Engineer: The target is a PTS EIIA type-2 domain-containing protein from Schleiferilactobacillus: MNGMIVELRPVATTEYQTVLRSVGHFLAARQLAPTAEAFVQQVQPWPQNTASIMQQGIRVVTYAPPASADPRIVTAPLINELSFQRADRVPLWLVVVLVGQDSTRQPEFIQLVQRLTNPQAAQELHQLPPSLLTAAMRRMMVRDA

The starting antibody Fv, numbered sequentially along each chain, is: VH: QVQLQESGPGLVKPSETLSLTCTVSGFSSNSFVIHWVRQAPGKGLEWLGVIFSWGLALYNTPFTSRLTISVDTSKNQFSLKLSSVTAADTAVYYCARLAQYEPNHWGQGTLVTVSS VL: EIVLTQSPDFQSVTPKEKVTITCRASQSVRINLHWYQQKPDQSPKLLIKHTSTLESGIPSRFSGSGSGTDFTLTINSLEAEDAATYYCQQDFSADLTFGQGTKLEIK

Modelled complex:
């Protein structure tokens, strides 16, 4: 099994920027970000192939800590789903934050994102109790799974 | 509407394997996640595990050596097998959809008695 | 494993009165604590999710509060049909656990 750090940060808010700030506070408490605001200012979307993921109410973002740190995933399920006034989408329910110096080249992150493009996989994550998201994410990073 | 229905034998002998099936209907898609929960007579609820429709299963730690949960997507059926049963495994067994953002659905449960 | 301990185990209750059931977790579950009702010979029914969010179709006399390790289910004006066993359940850890149950009986 891989040694990727996968963390769970449920968020109780109705505003996307506040979701990012909550993850930012979580990372700052772990000294992975200088402040929550620095995280919010520096977080970037995953650069490719995310339209199908967003259709399923998932946002994948990346963050590069200023100092070297082991890569990790922060899974931030939302207690209250956020609608972007788009009736043709599943409301936003999950923010996946890929933390690493070069996240788009990290094999585990690439595999996870590829797996999330499968609508069935994304829909089934939506049906999980929050605590099971971390186990599911670990299993989705396995190359042939 | 969504319906879950457990089926299987009511009686299983000690040391044998308990086998149950959960049949799911009323879904508009083949994408769902099924939990198994049991309740010994007069006792509380005990979570056993969960399976994705694509075959990933996650188990409650004490059961990892005896429990197998599987799916047959062609039949919309989820199966539970518990090996080496004892009287302590006598319980009502439920399959359920336990989700954060969707309605909760439970089967009606099926009693399995482990007895000689 | 996160152990959930409910109090009381049993309570005889009078209709129209306020009833309080507590659930204590062996370690913080933040707000990932849910309440179920189970009537005799029936499947469990979700009442409250995430500590205080009332499930659709559940009467407003039910409410929940708490955070971390200490949680409360309240029935503000008990009705006869509320005689049941109540369970708290956490999904903060990967091994989902339930409390031992609190049985309410009508006097």
């Amino acid at each position: 099994m891989n040694g990727m750090i996968v963390e769970l940060r449920p968020v109780a808010t109705t505003e996307y920027q506040t979701v990012l700030r909550s993850v930012g506070h979580f990372l700052a408490a772990r000294q992975l970000a200088p402040t929550a605001e620095a995280f919010v200012q520096q977080v970037q979307p995953w650069p490719q192939n995310t339209a199908s993921i967003m259709q399923q109410g998932i946002r994948v973002v990346t963050y590069a800590p200023p100092a070297s740190a082991d890569p990790r995933i922060v899974t931030a399920p939302l207690i209250n789903e956020l609608s972007f006034q788009r009736a043709d989408r599943v409301p936003l329910w999950l923010v996946v934050v890929l933390v690493g110096q070069d996240s788009t080249r990290q094999p585990e992150f690439i595999q996870l994102v590829q797996r999330l493009t499968n609508p069935q996989a994304a829909q089934e994550l939506h049906q999980l109790p929050p605590s099971l998201l971390t186990a599911a994410m670990r299993r989705m990073m396995v190359r042939d799974a | 509407q969504v319906q879950l229905q457990e089926s299987g034998p009511g009686l299983v002998k000690p040391s044998e394997t308990l086998s149950l099936t959960c049949t799911v209907s009323g879904f508009s898609s083949n994408s769902f996640v099924i939990h198994w929960v049991r309740q010994a007579p007069g006792k509380g609820l005990e979570w056993l595990g969960v399976i994705f429709s694509w075959g990933l299963a996650l188990y409650n730690t004490p059961f990892t050596s005896r429990l197998t949960i599987s799916v047959d997507t062609s039949k919309n059926q989820f199966s539970l097998k518990l090996s080496s049963v004892t009287a302590a495994d006598t319980a009502v067994y439920y399959c359920a959809r336990l989700a954060q953002y969707e309605p909760n659905h439970w089967g009606q449960g099926t009693l399995v008695t482990v007895s000689s | 494993e996160i152990v959930l301990t409910q109090s009381p185990d049993f309570q005889s209750v009078t209709p129209k009165e306020k009833v309080t059931i507590t659930c204590r977790a062996s370690q913080s579950v933040r707000i990932n604590l849910h309440w179920y009702q189970q009537k005799p010979d029936q499947s469990p029914k979700l009442l409250i999710k995430h500590t205080s969010t009332l499930e659709s179709g559940i009467p407003s006399r039910f409410s929940g509060s708490g955070s971390g390790t200490d949680f409360t289910l309240t029935i503000n004006s008990l009705e006869a049909e509320d005689a049941a066993t109540y369970y708290c359940q956490q999904d903060f850890s990967a091994d989902l656990t339930f409390g031992q149950g609190t049985k309410l009986e009508i006097k």

Analyst: Every structure and every effect on binding here is a computational prediction, not a measurement.

Engineer: Is binding preserved, improved or reduced following heavy-chain W54N and L58F with light-chain H50M?

Analyst: Greatly reduced, by prediction. Originally, heavy-chain Trp54 hydrogen-bonds to target Glu124, heavy-chain Leu58 rests against target Leu132 and Ala135, and light-chain His50 meets target Ile79. The mutant cannot be placed reliably, so no single substitution takes the blame. The starting design remains the parent sequence, meaning the best so far.

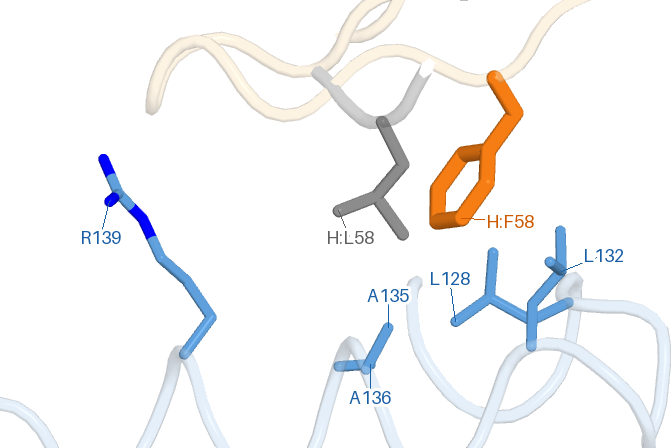
Heavy-chain L58F, old side chain gray and new orange, with target Leu132, Ala135 and Ala136 in blue. Throughout, dashed lines are the polar contacts of just the one model drawn; the description keeps to bonds found in a majority of the models.

Engineer: True or false: heavy-chain N30Q, V50M and L56Q change binding very little.

Analyst: False; predicted binding deteriorates. In the parent sequence, these positions meet target Gln120, Leu132 and Arg139 respectively, the first through its backbone. Longer, more flexible side chains may fit poorly, but no dependable structure emerges to check.

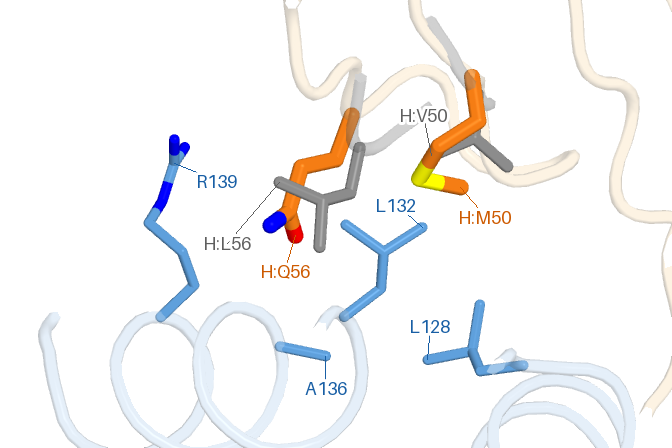
Heavy-chain L56Q and V50M near target Leu132 and Arg139.

Engineer: Is the light-chain A94E and L96M version a better binder?

Analyst: No, they are predicted to be on par, so neither substitution is kept. Light-chain Glu94 adds a salt bridge to target Arg138 and a hydrogen bond to target Thr134. Light-chain Met96 keeps leucine's contact with target Pro129 but loses Leu132. Gains and losses may cancel.

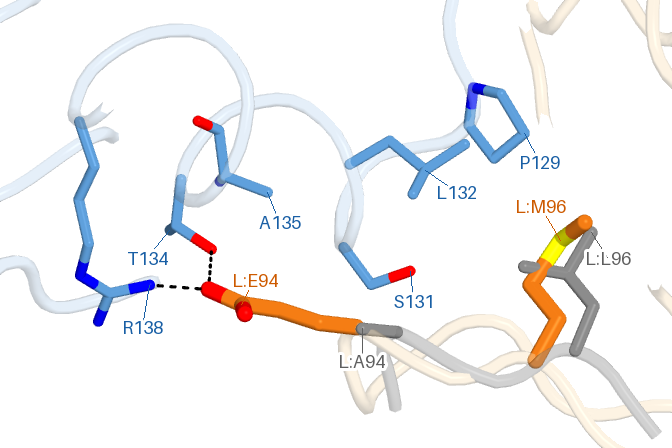
Light-chain A94E and L96M near target Pro129, Leu132, Thr134 and Arg138.

Engineer: Which better describes heavy-chain S53Y and L58W with light-chain N32F: stronger or weaker?

Analyst: Far weaker, as computed. Heavy-chain Ser53 normally hydrogen-bonds to target Gln120 and Glu124, heavy-chain Leu58 covers target Leu132, and light-chain Asn32 grazes target Pro10 and Pro130. Aromatic replacements may crowd these sites, though the mutant's placement is uncertain.

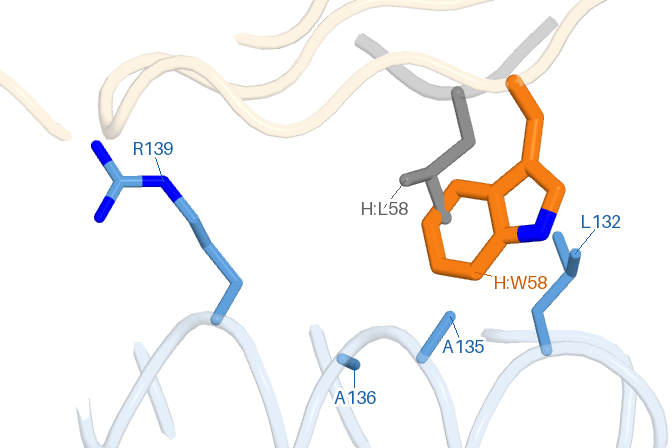
Heavy-chain L58W near target Leu132, Ala135 and Arg139.

Engineer: Does heavy-chain F32I with light-chain D91T represent an improvement?

Analyst: Yes, a predicted improvement, and both enter the parent sequence. Heavy-chain Ile32 only brushes target Glu124 and Gln127, like phenylalanine. Light-chain Thr91 keeps aspartate's contacts with target Pro129 and Ser131. Removing a charge beside proline may help, as may a new hydrogen bond from heavy-chain Arg97 to target Gln127, but neither substitution is isolated.

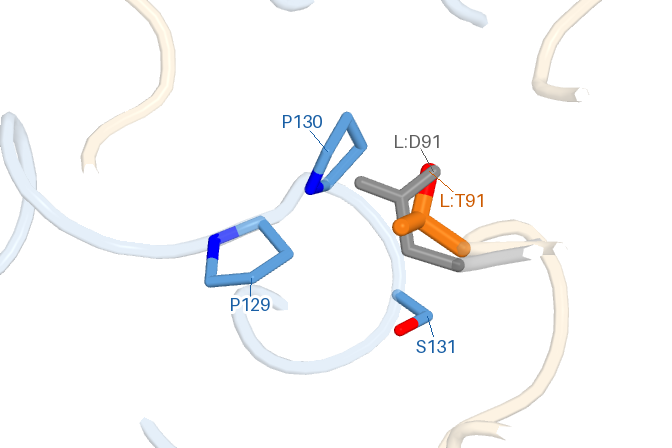
Light-chain D91T beside target Pro129, Pro130 and Ser131.

Engineer: Do heavy-chain S31T, L56K and Y101F preserve, improve or reduce binding?

Analyst: They sharply reduce predicted binding. With no trustworthy structure, the reasons are inferences: heavy-chain Lys56 puts a positive charge where leucine lies against target Arg139, and heavy-chain Phe101 lacks the hydroxyl that presumably bonds to the backbone of target Leu78.

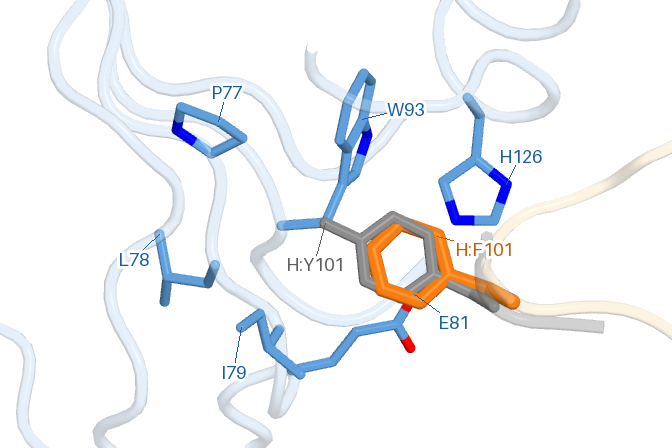
Heavy-chain Y101F near target Leu78, Glu81, Trp93 and His126.

Engineer: True or false: heavy-chain F52Y and S53N make little difference.

Analyst: False; modelled binding deteriorates badly. Heavy-chain Phe52 lies against target Glu124, Leu128 and Ala136, while heavy-chain Ser53 bonds to target Gln120 and Glu124. An added hydroxyl and a larger amide might disturb this fit, but the new contacts are unresolved.

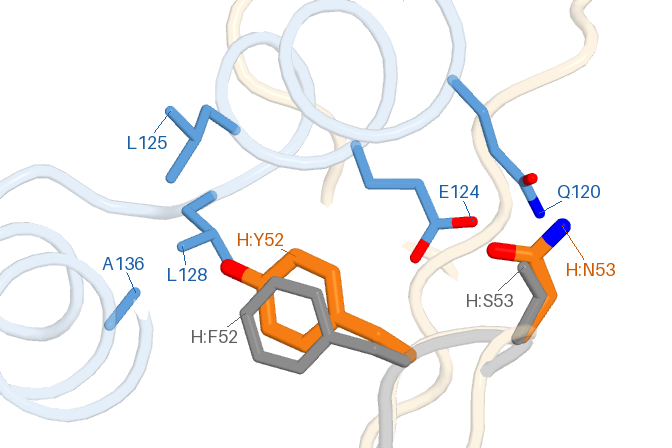
Heavy-chain F52Y and S53N, laid onto the parent sequence's pose, near target Gln120, Glu124 and Leu128.

Engineer: Is the light-chain L96F mutant a better binder?

Analyst: Yes, it is predicted to be better, and it becomes the parent sequence. Phenylalanine meets target Pro129 and Leu132 just as leucine does. Its broad ring plausibly fills this hydrophobic patch better than leucine or methionine. Backbone hydrogen bonds to target Gln127 also shift from heavy-chain Ser31 and Val33 to heavy-chain Gln100.

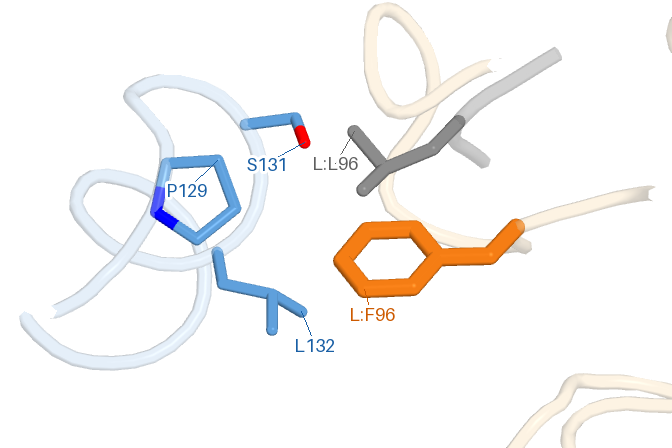
Light-chain L96F beside target Pro129, Ser131 and Leu132.

Engineer: Is the mutant with heavy-chain F52L, W54S and A99L stronger or weaker?

Analyst: Stronger, by prediction, and all three carry forward. Heavy-chain Leu52 keeps target Glu124 and Leu128 but releases Leu125 and Ala136. Heavy-chain Ser54 gives up tryptophan's packing and its bond to target Glu124, while heavy-chain Leu99 stays against target Gln127. Smaller side chains at 52 and 54 may let the loops settle: heavy-chain Leu58 gains contact with target Leu132, and heavy-chain Glu102 bonds to target Gln127.

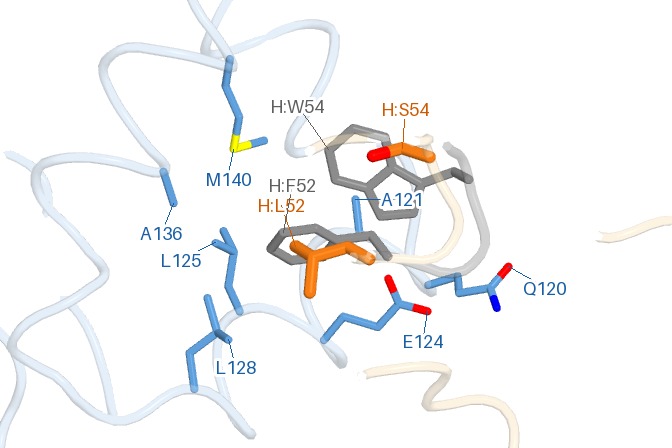
Heavy-chain F52L and W54S near target Glu124, Leu128 and Met140.

Engineer: Are heavy-chain S31R and E102N an improvement?

Analyst: No, a predicted regression. Heavy-chain Arg31 gains a backbone hydrogen bond to target Gln127, but the shorter heavy-chain Asn102 loses glutamate's bond to that residue. Heavy-chain Ile32 and Ser53 also lose bonds to target Glu124, which may outweigh the gains.

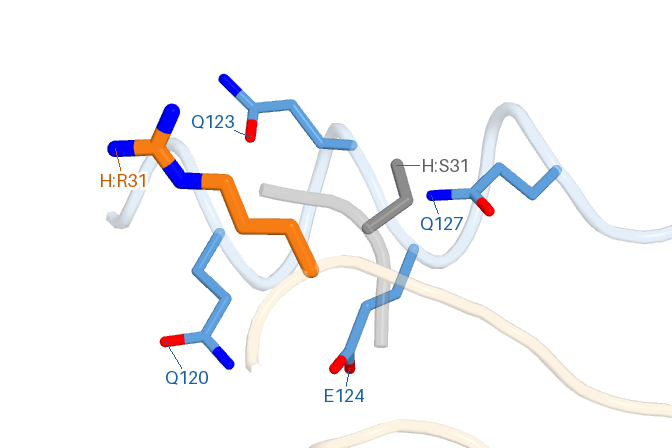
Heavy-chain S31R near target Gln123, Glu124 and Gln127.

Engineer: Is binding preserved, improved or reduced following heavy-chain S53F?

Analyst: Reduced, as modelled. The backbone bond to target Glu124 survives, but phenylalanine cannot replace serine's side-chain bonds to target Gln120 and Glu124. A small hydroxyl-bearing residue seems to suit this site, consistent with the tyrosine and asparagine mutants.

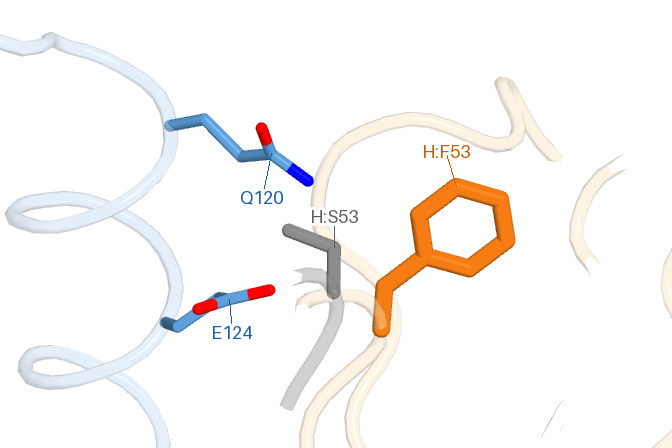
Heavy-chain S53F beside target Gln120 and Glu124.

Engineer: True or false: heavy-chain S31Q, L52R and Q100Y change binding very little.

Analyst: False; predicted binding falls steeply, and the antibody sits differently. Heavy-chain residue 52 leaves target Glu124 and Leu128 for a salt bridge with target Glu81. Heavy-chain Tyr100 loses glutamine's hold on target Gln127 through Pro129. Heavy-chain Gln31 bonds to target Gln127, apparently without compensating.

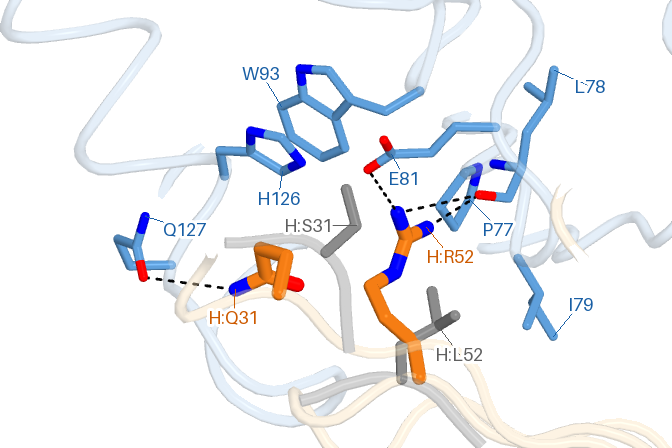
Heavy-chain L52R and S31Q, with the old binder laid onto the new pose, near target Leu78, Glu81 and Gln127.

Engineer: Do heavy-chain I32F, L99A and P103R make a better binder?

Analyst: No, a poorer one by prediction. The first two restore starting residues, losing a backbone bond to target Glu124 and packing against target Gln127, respectively, as the antibody shifts. Heavy-chain residue 103 has no consistent target contact either way, though removing proline could alter the loop.

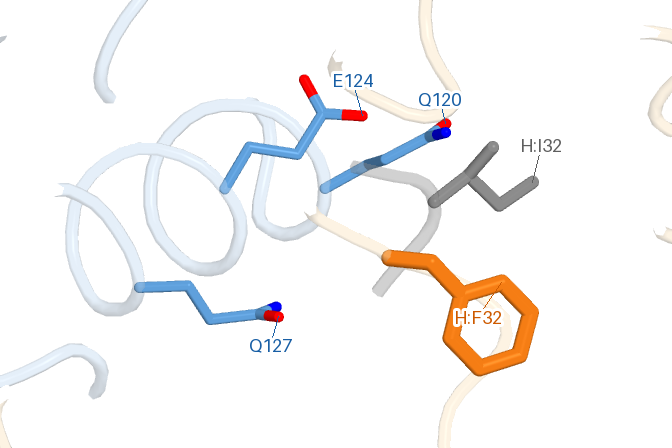
Heavy-chain I32F near target Gln120, Glu124 and Gln127.

Engineer: Which describes heavy-chain A57Q with light-chain A94H: stronger or weaker?

Analyst: Weaker, as computed. Light-chain His94 settles against target Leu132, which alanine only skims, but heavy-chain Gln57 loses the backbone bond to target Arg139. Heavy-chain Glu102 also loses its bond to target Gln127. Other bonds form, so the contacts explain this only partly.

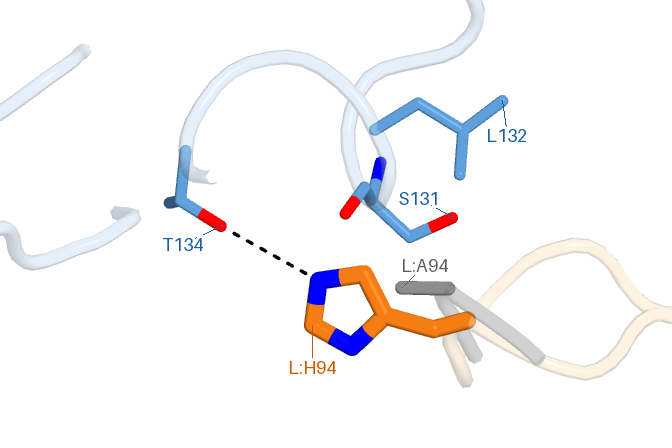
Light-chain A94H near target Ser131, Leu132 and Thr134.

Engineer: Does light-chain R30Y represent an improvement?

Analyst: No, a large predicted regression. Arginine has no stable target contact, whereas tyrosine rests on target Pro10 and Ile79. Meanwhile, heavy-chain contacts with target Glu124, Leu132 and Arg139 are lost, suggesting a disturbance of the main interface.

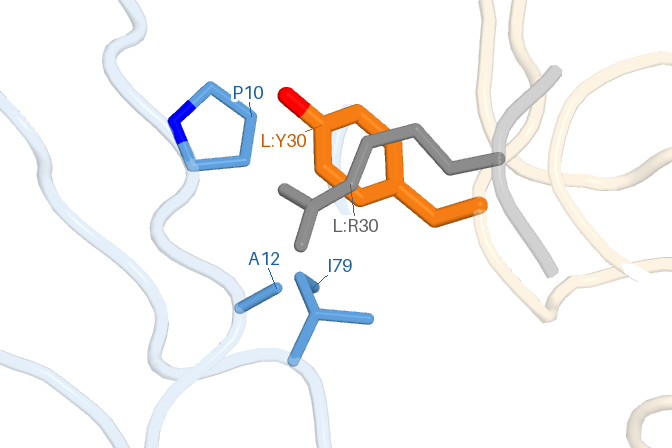
Light-chain R30Y, with the old binder laid onto the new pose, near target Pro10, Ala12 and Ile79.

Engineer: Does light-chain R30H preserve, improve or reduce binding?

Analyst: It greatly reduces predicted binding. Histidine hardly reaches target Ile79, and heavy-chain Asn30 and Ile32 lose backbone bonds to target Gln120 and Glu124. Since both rings fare badly, new packing cannot be the whole explanation. Arginine may act indirectly; its contacts do not show how.

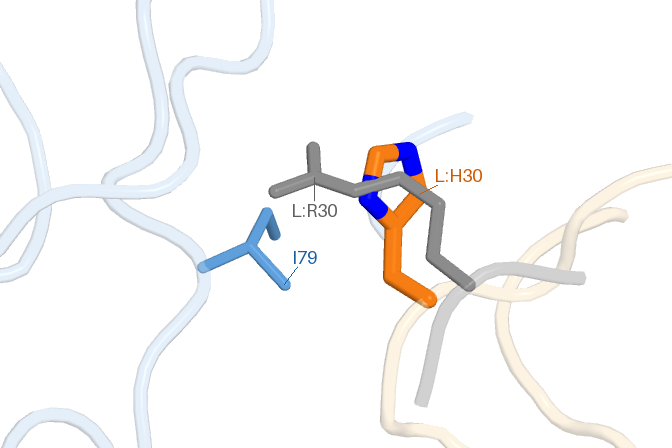
Light-chain R30H, with the old binder laid onto the new pose, near target Ile79.

Engineer: Which design is best overall?

Analyst: The one carrying heavy-chain F32I, F52L, W54S and A99L with light-chain D91T and L96F. It has a confidently modelled interface and is predicted to bind far better than the start: VH: QVQLQESGPGLVKPSETLSLTCTVSGFSSNSIVIHWVRQAPGKGLEWLGVILSSGLALYNTPFTSRLTISVDTSKNQFSLKLSSVTAADTAVYYCARLLQYEPNHWGQGTLVTVSS VL: EIVLTQSPDFQSVTPKEKVTITCRASQSVRINLHWYQQKPDQSPKLLIKHTSTLESGIPSRFSGSGSGTDFTLTINSLEAEDAATYYCQQTFSADFTFGQGTKLEIK

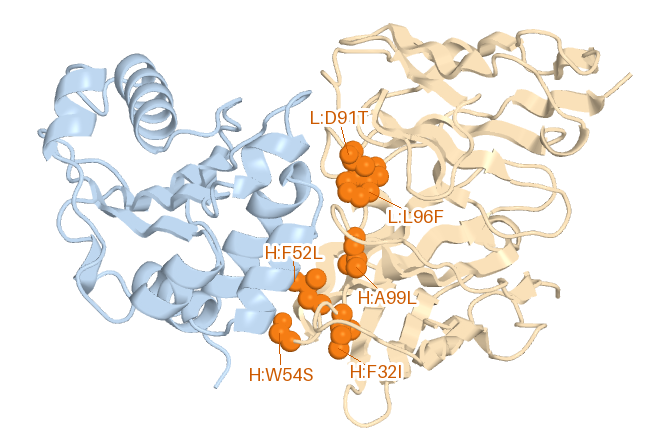
The final complex, target pale blue and binder pale orange, with substituted side chains as orange spheres.

Engineer: What does this target want from a binder?

Analyst: The predictions favor hydrogen bonds to the target's helical Gln120, Glu124 and Gln127. A small heavy-chain Ser53 serves the first two, while heavy-chain Glu102 and the backbone at heavy-chain Gln100 and Tyr101 serve the third. Backbone bonds to target Ser131 and Arg139 extend this network.

They also favor hydrophobic cover for target Leu128, Pro129, Leu132 and Ala136, supplied by heavy-chain Trp47, Leu52, Leu56 and Leu58, an uncharged light-chain Thr91 and an aromatic light-chain Phe96. Among the retained substitutions, only L96F shows its benefit alone.

They disfavor bulk at heavy-chain 53 and replacing light-chain Arg30 with a ring. Less certainly, since these come in combinations, they disfavor aromatics at heavy-chain 58 and polar or charged residues at heavy-chain 52 and 56. New contacts at the edge are not expected to help when the central ones are lost.